Biochemist: Which surface of the target does the binder cover?

Structural biologist: A helical face of a hemerythrin family protein from Nitrospirota, where acidic side chains lie among aliphatic and aromatic ones. The structures and binding outcomes here are all in silico predictions, with nothing measured.

Biochemist: The target sequence is: MPLISWNDTLSVHIWEFDEHHKKIINLLNGLYDAISAKKGSTIVEPVIVELIDYTRYHFAAEEKLMNKYSFPGVSGHEHEHKELIAKVVDFQEQFRAGKAKIDFSLLNFLKTWLTKHIMGTDKKYSSFLKEKGIR

The starting binder, a nanobody, is: EVQLVESGGGLVQAGGSLRLSCAASGRTDSIYYMGWFRQAPGKERTFVARISLRFGPTYYADSVKGRFTISRDNAKNTVYLQMNSLKPEDTAIYYCAAKESYGTSEDYDYWGQGTQVTVSS

In silico complex, binder last:
């Protein structure tokens, strides 16, 4: 069973961003599978690195669009993005120093953060951008 | 060592299409990303698109989103850039690049010699 199954309640009604979110979910499900199968760091770490890399790419796309159309909530949204990135960078540094493990605790944090962010924070831009004709 | 050879460049009118190919040879099993960069006359080389060979995600520069598609051949060490709705500002030398480590660094490990794309108005 995947950690997160896509469903329409996760849609932000912008095709590009829904596609980005699906790819992030697939990477997170892949991480879940690797941890569940007790794979070593040579298998697990590349998944985390790709997840972080794609998330940065996605955040940049969201921020650019929100700024282009002057979404009033952009500063708060960017703050949430910066907070997550800071936490995952810190985790990655601790992991490489042998001070942290890639495990279900990290996975649950990422799952919870992602779902809350998509269903709460991201949806705030959905209605605003819809009124601008952006899909 | 990895060698990259681009092909498919040429002259095309605005609105037209081209498909670039990049064939990789050598020890390609260590490559995590392959991608395309471009350099217009008098400008710095800039990112166009990349694909994760291990996990599949594709990444695009904003200036090409919706017009360009990066893909790979399942049976070959070849990556393609399908360029549609070409504009004069797409005129550049296009370079294939490959990276052995993850990340968004533009410090790629291997580079092709480049192929010229010219879009006339």
């Amino acid at each position: 069973m995947p950690l997160i199954s896509w469903n329409d309640t996760l849609s932000v009604h912008i095709w590009e961003f829904d596609e980005h979110h699906k790819k992030i979910i697939n990477l997170l499900n892949g991480l879940y599978d690797a941890i569940s199968a007790k794979k070593g760091s040579t298998i697990v770490e590349p998944v985390i690195v790709e997840l972080i890399d794609y998330t940065r790419y996605h955040f940049a796309a969201e921020e650019k669009l929100m700024n282009k159309y002057s979404f009033p909530g952009v500063s708060g949204h960017e703050h949430e993005h910066k907070e997550l990135i800071a936490k995952v960078v810190d985790f990655q540094e601790q992991f490489r120093a042998g001070k942290a493990k890639i495990d279900f605790s990290l996975l649950n944090f990422l799952k919870t953060w992602l779902t809350k962010h998509i269903m709460g924070t991201d949806k705030k831009y959905s209605s605003f951008l819809k009124e601008k004709g952006i899909r | 060592e990895v060698q990259l050879v681009e092909s498919g460049g040429g002259l095309v009118q605005a609105g037209g299409s081209l498909r670039l190919s990049c064939a990789a040879s050598g020890r390609t099993d260590s490559i995590y990303y392959m991608g395309w960069f471009r350099q217009a006359p008098g400008k710095e080389r800039t990112f166009v698109a990349r694909i994760s060979l291990r996990f599949g995600p594709t990444y695009y520069a904003d200036s090409v989103k919706g017009r360009f598609t990066i893909s790979r051949d399942n049976a070959k060490n070849t990556v393609y850039l399908q360029m549609n709705s070409l504009k004069p500002e797409d005129t550049a030398i296009y370079y294939c690049a490959a990276k052995e480590s993850y990340g968004t660094s533009e410090d790629y490990d291997y580079w092709g010699q480049g192929t010229q794309v010219t879009v006339s108005s």

Numbering runs sequentially along each chain, without an antibody scheme. What happens in the first trial, with p.Arg54Val, p.Phe55Tyr and p.Pro57Ile in the binder's CDR2 loop?

Structural biologist: Arg54 grazes the target's Thr42 and Pro46, Phe55 lies against its Leu27, Pro46, Val47 and Glu50, and Pro57 meets its Glu50 and Tyr54. The variant ranks far lower than the start. No reliable binding pose emerges, and the three substitutions cannot be judged separately.

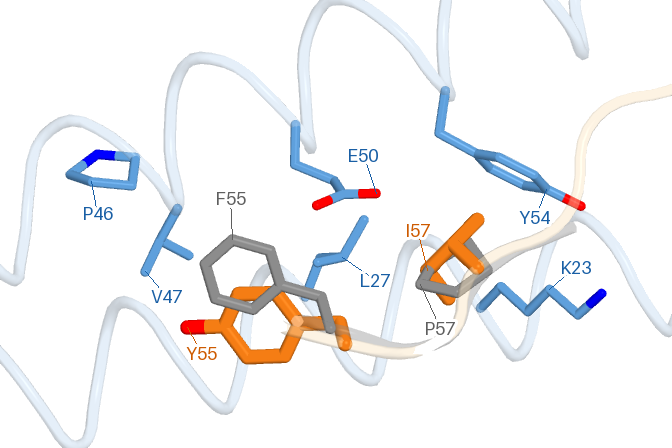
Substitutions p.Phe55Tyr and p.Pro57Ile near target Leu27, Pro46, Glu50 and Tyr54, with old side chains gray, new ones orange and target residues blue. Only one of the repeated predictions is pictured each time, with dashes for its possible hydrogen bonds; some don't hold up in repeat predictions, and the text doesn't count them.

Biochemist: What about p.Tyr59Asn with p.Tyr102Phe?

Structural biologist: In CDR2, Tyr59 hydrogen-bonds to target Glu50 and Asp53 and rests on Asp53, Tyr54 and Tyr57. In CDR3, Tyr102 covers target Pro46 and Val49. The pair scores far below the start. Its placement is uncertain, perhaps because asparagine cannot replace a broad ring.

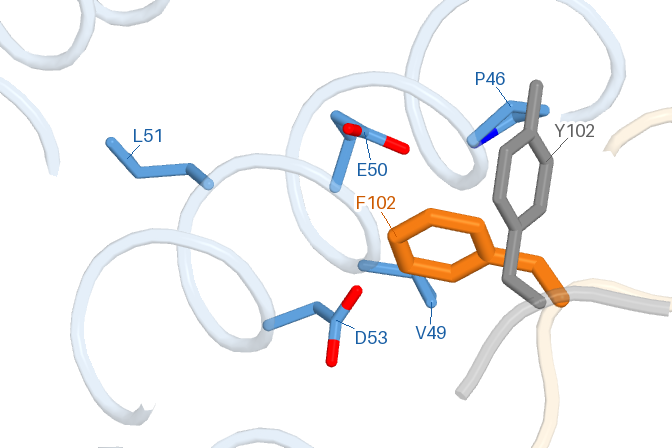
Substitution p.Tyr102Phe, overlaid on the starting pose near target Pro46 and Val49.

Biochemist: And p.Tyr32Arg, p.Pro57Ile and p.Asp107Lys together?

Structural biologist: Tyr32 in CDR1 brushes target Pro46, Pro57 sits on target Glu50 and Tyr54, and Asp107 in CDR3 has no steady partner. This ranks far higher and becomes the working design. Arg32 forms a salt bridge with target Asp53, Ile57 reaches target Lys23, Leu27 and Tyr54, and Lys107 stays free. Charge pairing and added nonpolar contact plausibly help, though neither is isolated.

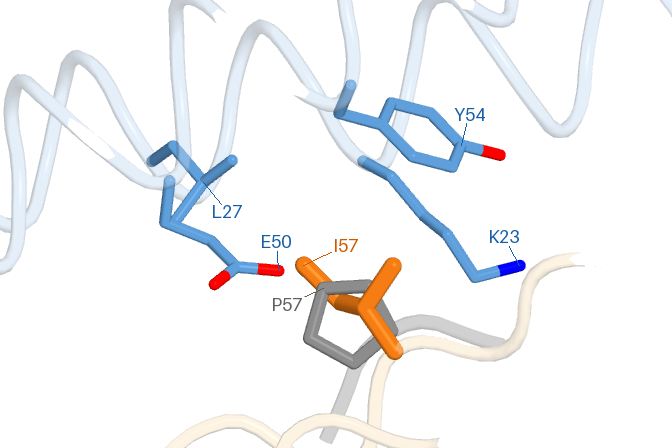
Substitution p.Pro57Ile beside target Lys23, Leu27, Glu50 and Tyr54.

Biochemist: From there, how do p.Phe55Ile, p.Ile57Phe and p.Tyr59His fare?

Structural biologist: These three CDR2 residues span the target from Pro46 and Val47, across Leu27, to Tyr54 and Tyr57. The result falls far below the working design, with no dependable pose. The substitutions are largely hydrophobic, so shape may matter as much as oiliness.

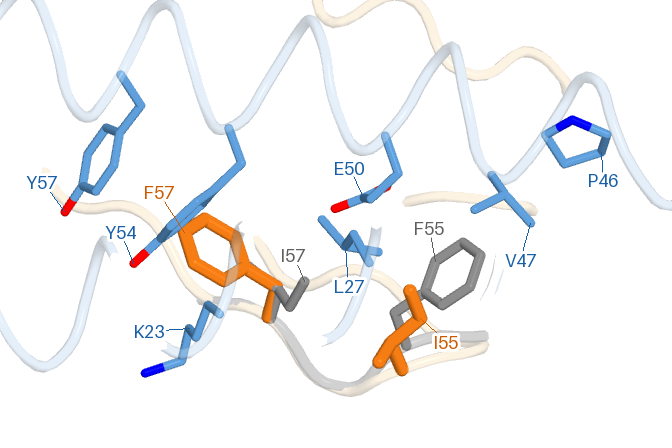
Substitutions p.Phe55Ile and p.Ile57Phe, overlaid on the working design's pose near target Leu27, Val47 and Tyr54.

Biochemist: What of p.Tyr33Leu and p.Tyr102Leu?

Structural biologist: Tyr33 in CDR1 hydrogen-bonds to target Glu50 and Asp53, while Tyr102 lies on target Glu45 and Pro46. The variant ranks far lower and finds no convincing position. Leucine has no hydroxyl to offer those carboxylates, a possible cause, but both tyrosines change at once.

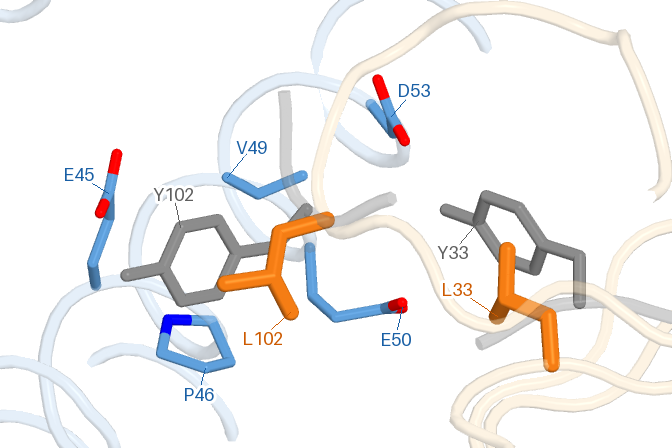
Substitutions p.Tyr33Leu and p.Tyr102Leu near target Glu45, Pro46, Glu50 and Asp53.

Biochemist: And p.Thr58Glu alone?

Structural biologist: Thr58 in CDR2 only skims target Tyr54 and Tyr57. The substitution scores above the working design and is carried forward. Glu58 skims the same two rings, so the contacts leave the gain unexplained.

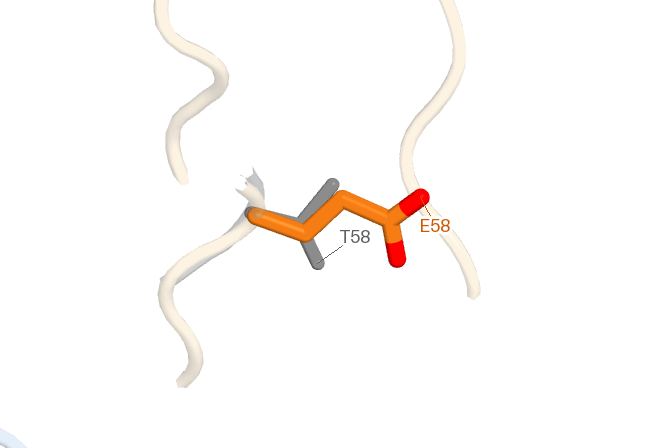
Substitution p.Thr58Glu, with no target residue near enough to draw.

Biochemist: What does p.Ile57Val do?

Structural biologist: Ile57 now nestles against target Leu27, Glu50 and Tyr54. With valine, the design ranks far lower. Val57 keeps the latter two contacts but loses Leu27, as the original proline also lacks it. Isoleucine's extra carbon probably supplies the necessary reach.

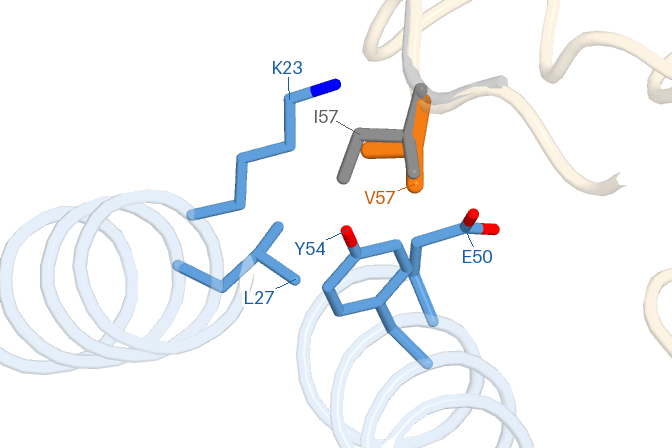
Substitution p.Ile57Val among target Lys23, Leu27, Glu50 and Tyr54.

Biochemist: How about p.Ser52Asp?

Structural biologist: Ser52 in CDR2 lightly touches target Glu50. Aspartate scores far below it, and the complex cannot be placed with confidence. A new carboxylate beside Glu50 would be expected to repel it, so even a light contact can restrict the choice of side chain.

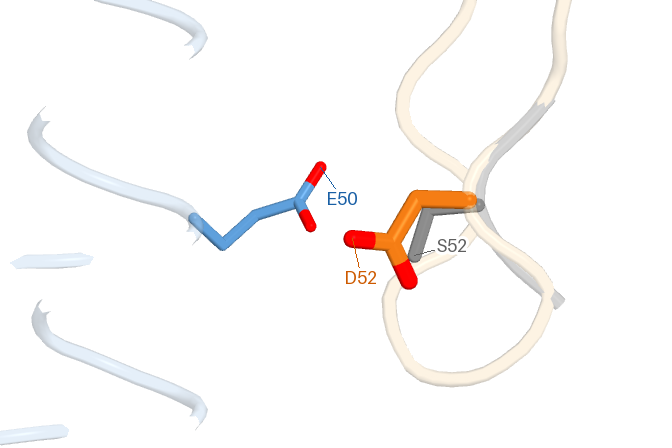
Substitution p.Ser52Asp, overlaid on the working design's pose beside target Glu50.

Biochemist: And p.Arg32Tyr with p.Ile57Asn?

Structural biologist: Arg32 pairs with target Asp53 and leans on Val49, while Ile57 contacts target Leu27, Glu50 and Tyr54. This trial ranks far lower, and the binder shifts. Tyr32 merely grazes target Pro46. Asn57 hydrogen-bonds to target Glu50 and keeps Tyr54, but misses Leu27. The new bond apparently cannot offset the combined losses.

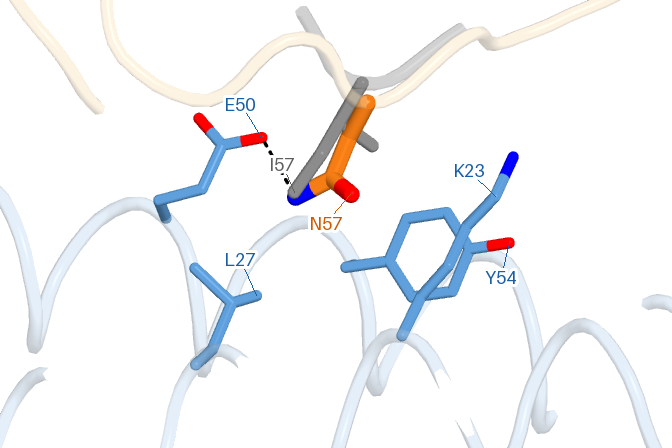
Substitution p.Ile57Asn near target Lys23, Leu27, Glu50 and Tyr54.

Biochemist: What comes of p.Ile31Leu and p.Ser101Gly?

Structural biologist: Neither Ile31 in CDR1 nor Ser101 in CDR3 touches the target consistently. The pair ranks higher, and both join the working design. The new residues make no lasting contact either. They might adjust the loops carrying the binder's Arg32 and Tyr102, but that is conjecture.

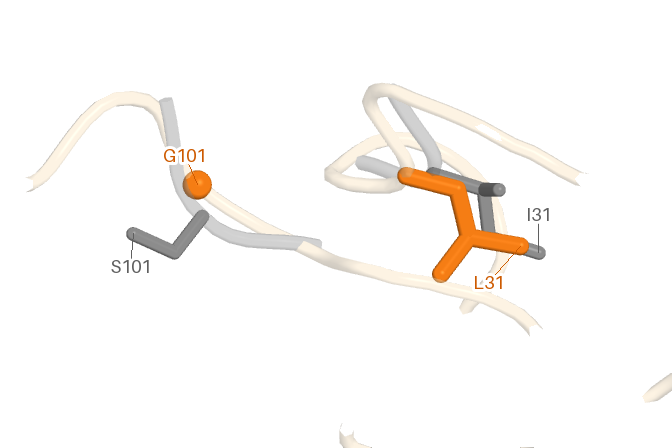
Substitutions p.Ile31Leu and p.Ser101Gly, with no target residue within drawing range.

Biochemist: Then p.Phe55Tyr, p.Thr104Gly and p.Lys107Asp?

Structural biologist: Phe55 covers target Leu27, Pro46, Val47 and Glu50. In CDR3, Thr104 brushes target Arg96 and Lys107 is free. Together they score far below the working design. Tyr55 hydrogen-bonds to the backbone of target Val47 but loses Leu27, and neither Gly104 nor Asp107 holds a contact. The hydroxyl may suit this nonpolar patch poorly, although the other substitutions could contribute.

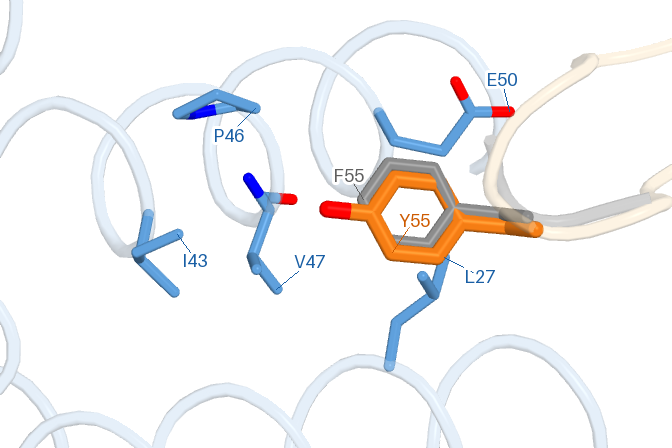
Substitution p.Phe55Tyr beside target Leu27, Ile43, Pro46, Val47 and Glu50.

Biochemist: What does p.Tyr59Asn do by itself?

Structural biologist: Tyr59 rests on target Asp53, Tyr54 and Tyr57, hydrogen-bonding to Glu50 and the Tyr54 backbone. The design ranks far lower and has no trustworthy pose. This substitution is therefore damaging on its own, probably because a short amide cannot span that surface.

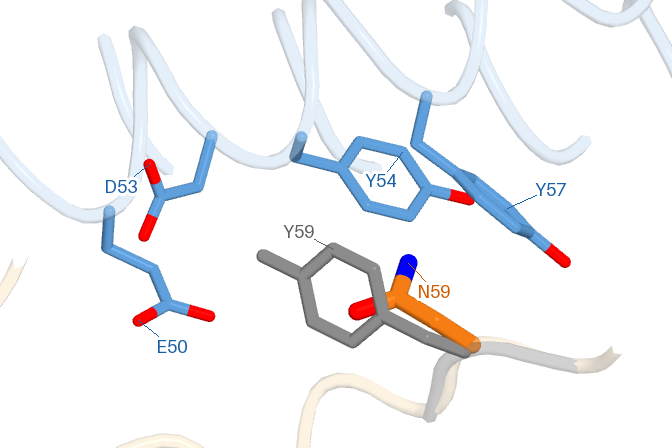
Substitution p.Tyr59Asn, overlaid on the working design's pose near target Glu50, Asp53, Tyr54 and Tyr57.

Biochemist: And p.Glu58Asp?

Structural biologist: Glu58 has only glancing contact with target Tyr54 and Tyr57. Shortening it puts the design far lower in rank. Yet Asp58 gains a salt bridge to target Lys23, the binder's Ile57 also meets that lysine, and its Arg54 bonds to the backbone of target Ile43. The binder's Tyr102 loses its backbone hydrogen bond to target Arg96, but these changes do not clearly account for so large a drop.

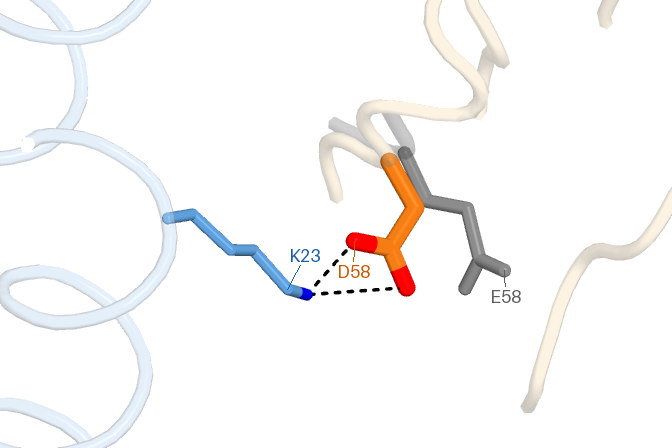
Substitution p.Glu58Asp next to target Lys23.

Biochemist: How do p.Arg32Thr, p.Tyr59Phe and p.Tyr102Leu compare?

Structural biologist: Arg32 pairs with target Asp53, Tyr59 bonds to target Glu50 and Tyr54, and Tyr102 contacts target Pro46, Val49 and Arg96. The trio scores below the working design. Thr32 just reaches target Glu50, Phe59 keeps the ring contacts without the hydrogen bonds, and Leu102 lies on target Glu45 and Pro46. The binder's Arg50 takes up a salt bridge with Asp53, while its Tyr33 loses a hydrogen bond to Glu50 and its Ile57 leaves that residue. The retained ring may explain why the fall is milder than with Asn59.

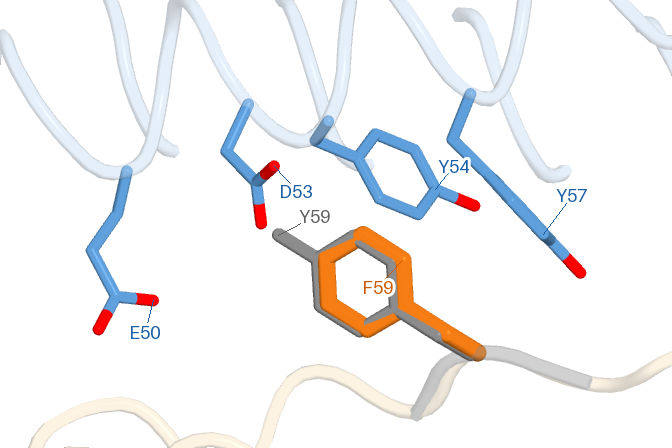
Substitution p.Tyr59Phe against target Glu50, Asp53, Tyr54 and Tyr57.

Biochemist: What about p.Phe55Asn with p.Tyr102Gly?

Structural biologist: Both rings touch target Pro46, with Phe55 extending to Leu27, Val47 and Glu50, and Tyr102 to Val49. The variant ranks far lower. Asn55 retains only target Glu50, Gly102 scarcely meets target Val49 and Asp53, and the binder's Ile57 loses Glu50. Uncovering the nonpolar patch is the likely cost.

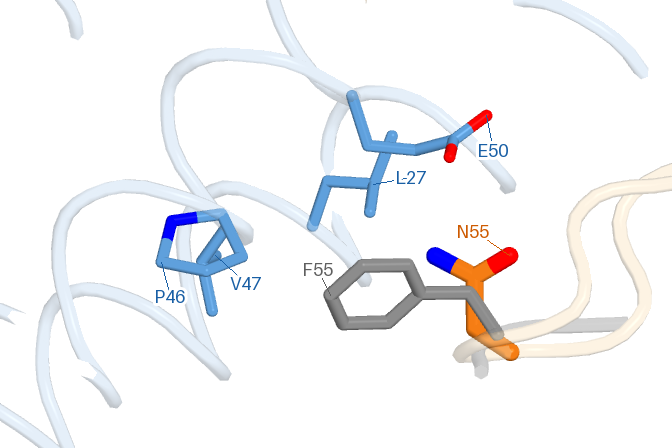
Substitution p.Phe55Asn near target Leu27, Pro46, Val47 and Glu50.

Biochemist: And p.Phe55Gln with p.Gly103Arg?

Structural biologist: Phe55 occupies that same patch, and Gly103 in CDR3 grazes target Arg96. This scores far below the working design, and the pose moves. Gln55 touches only target Glu50, and Arg103 finds no steady partner. The binder's Tyr102 gains Glu50, but its Tyr33 and Tyr59 lose their hydrogen bonds there, and its Arg32 releases Asp53. Losing the ring may unseat the binder, though the arginine could share responsibility.

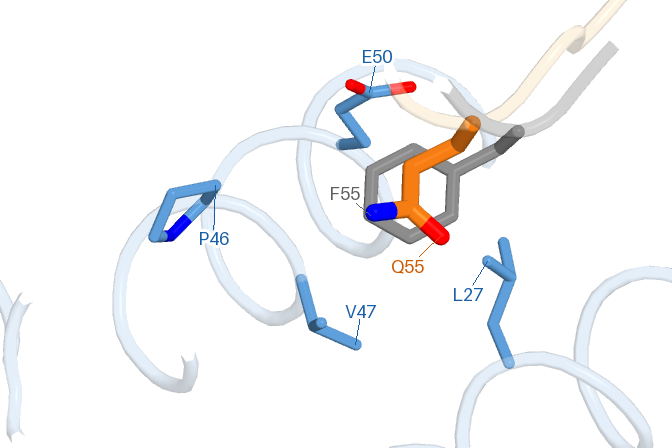
Substitution p.Phe55Gln near target Leu27, Pro46, Val47 and Glu50.

Biochemist: Which design stands best overall?

Structural biologist: The one carrying p.Ile31Leu, p.Tyr32Arg, p.Pro57Ile, p.Thr58Glu, p.Ser101Gly and p.Asp107Lys. It ranks far higher than the start, with a confidently predicted interface.

Its sequence is: EVQLVESGGGLVQAGGSLRLSCAASGRTDSLRYMGWFRQAPGKERTFVARISLRFGIEYYADSVKGRFTISRDNAKNTVYLQMNSLKPEDTAIYYCAAKEGYGTSEKYDYWGQGTQVTVSS

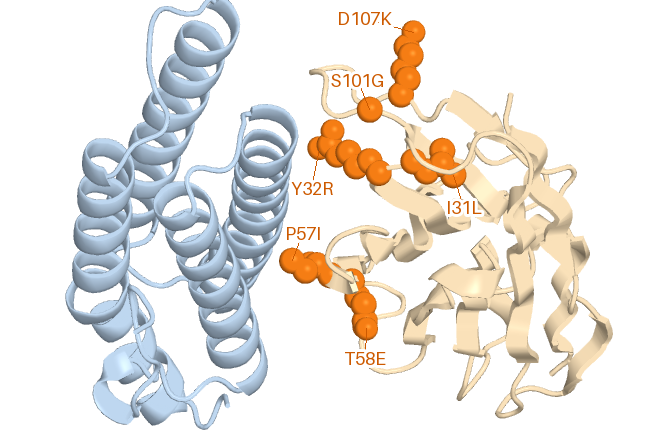
The whole final complex, with the target pale blue, the binder pale orange and side chains differing from the start as orange spheres.

Biochemist: So what does this target want from a binder?

Structural biologist: The predictions favor hydrogen-bond donors and positive charge facing target Glu50 and Asp53, supplied by the binder's Arg32, Tyr33, Ser52 and Tyr59. They favor well-fitted nonpolar cover nearby: Phe55 over target Leu27, Pro46 and Val47, Ile57 reaching Leu27 and Tyr54, the Tyr59 ring on Tyr54 and Tyr57, and Tyr102 over Pro46 and Val49. In the framework, which no trial alters, Tyr60, Asp62 and Lys65 engage target Tyr57, Lys64 and Glu16 respectively. Glutamate is preferred at binder position 58, for unclear reasons.

The clearest things to avoid in the binder are aspartate at 52 or 58, valine at 57 and asparagine at 59, each predicted to be costly alone. Every replacement of Phe55, Tyr33 or Tyr102 also ranks lower, though always alongside other substitutions. An added hydrogen bond or salt bridge does not by itself promise stronger predicted binding.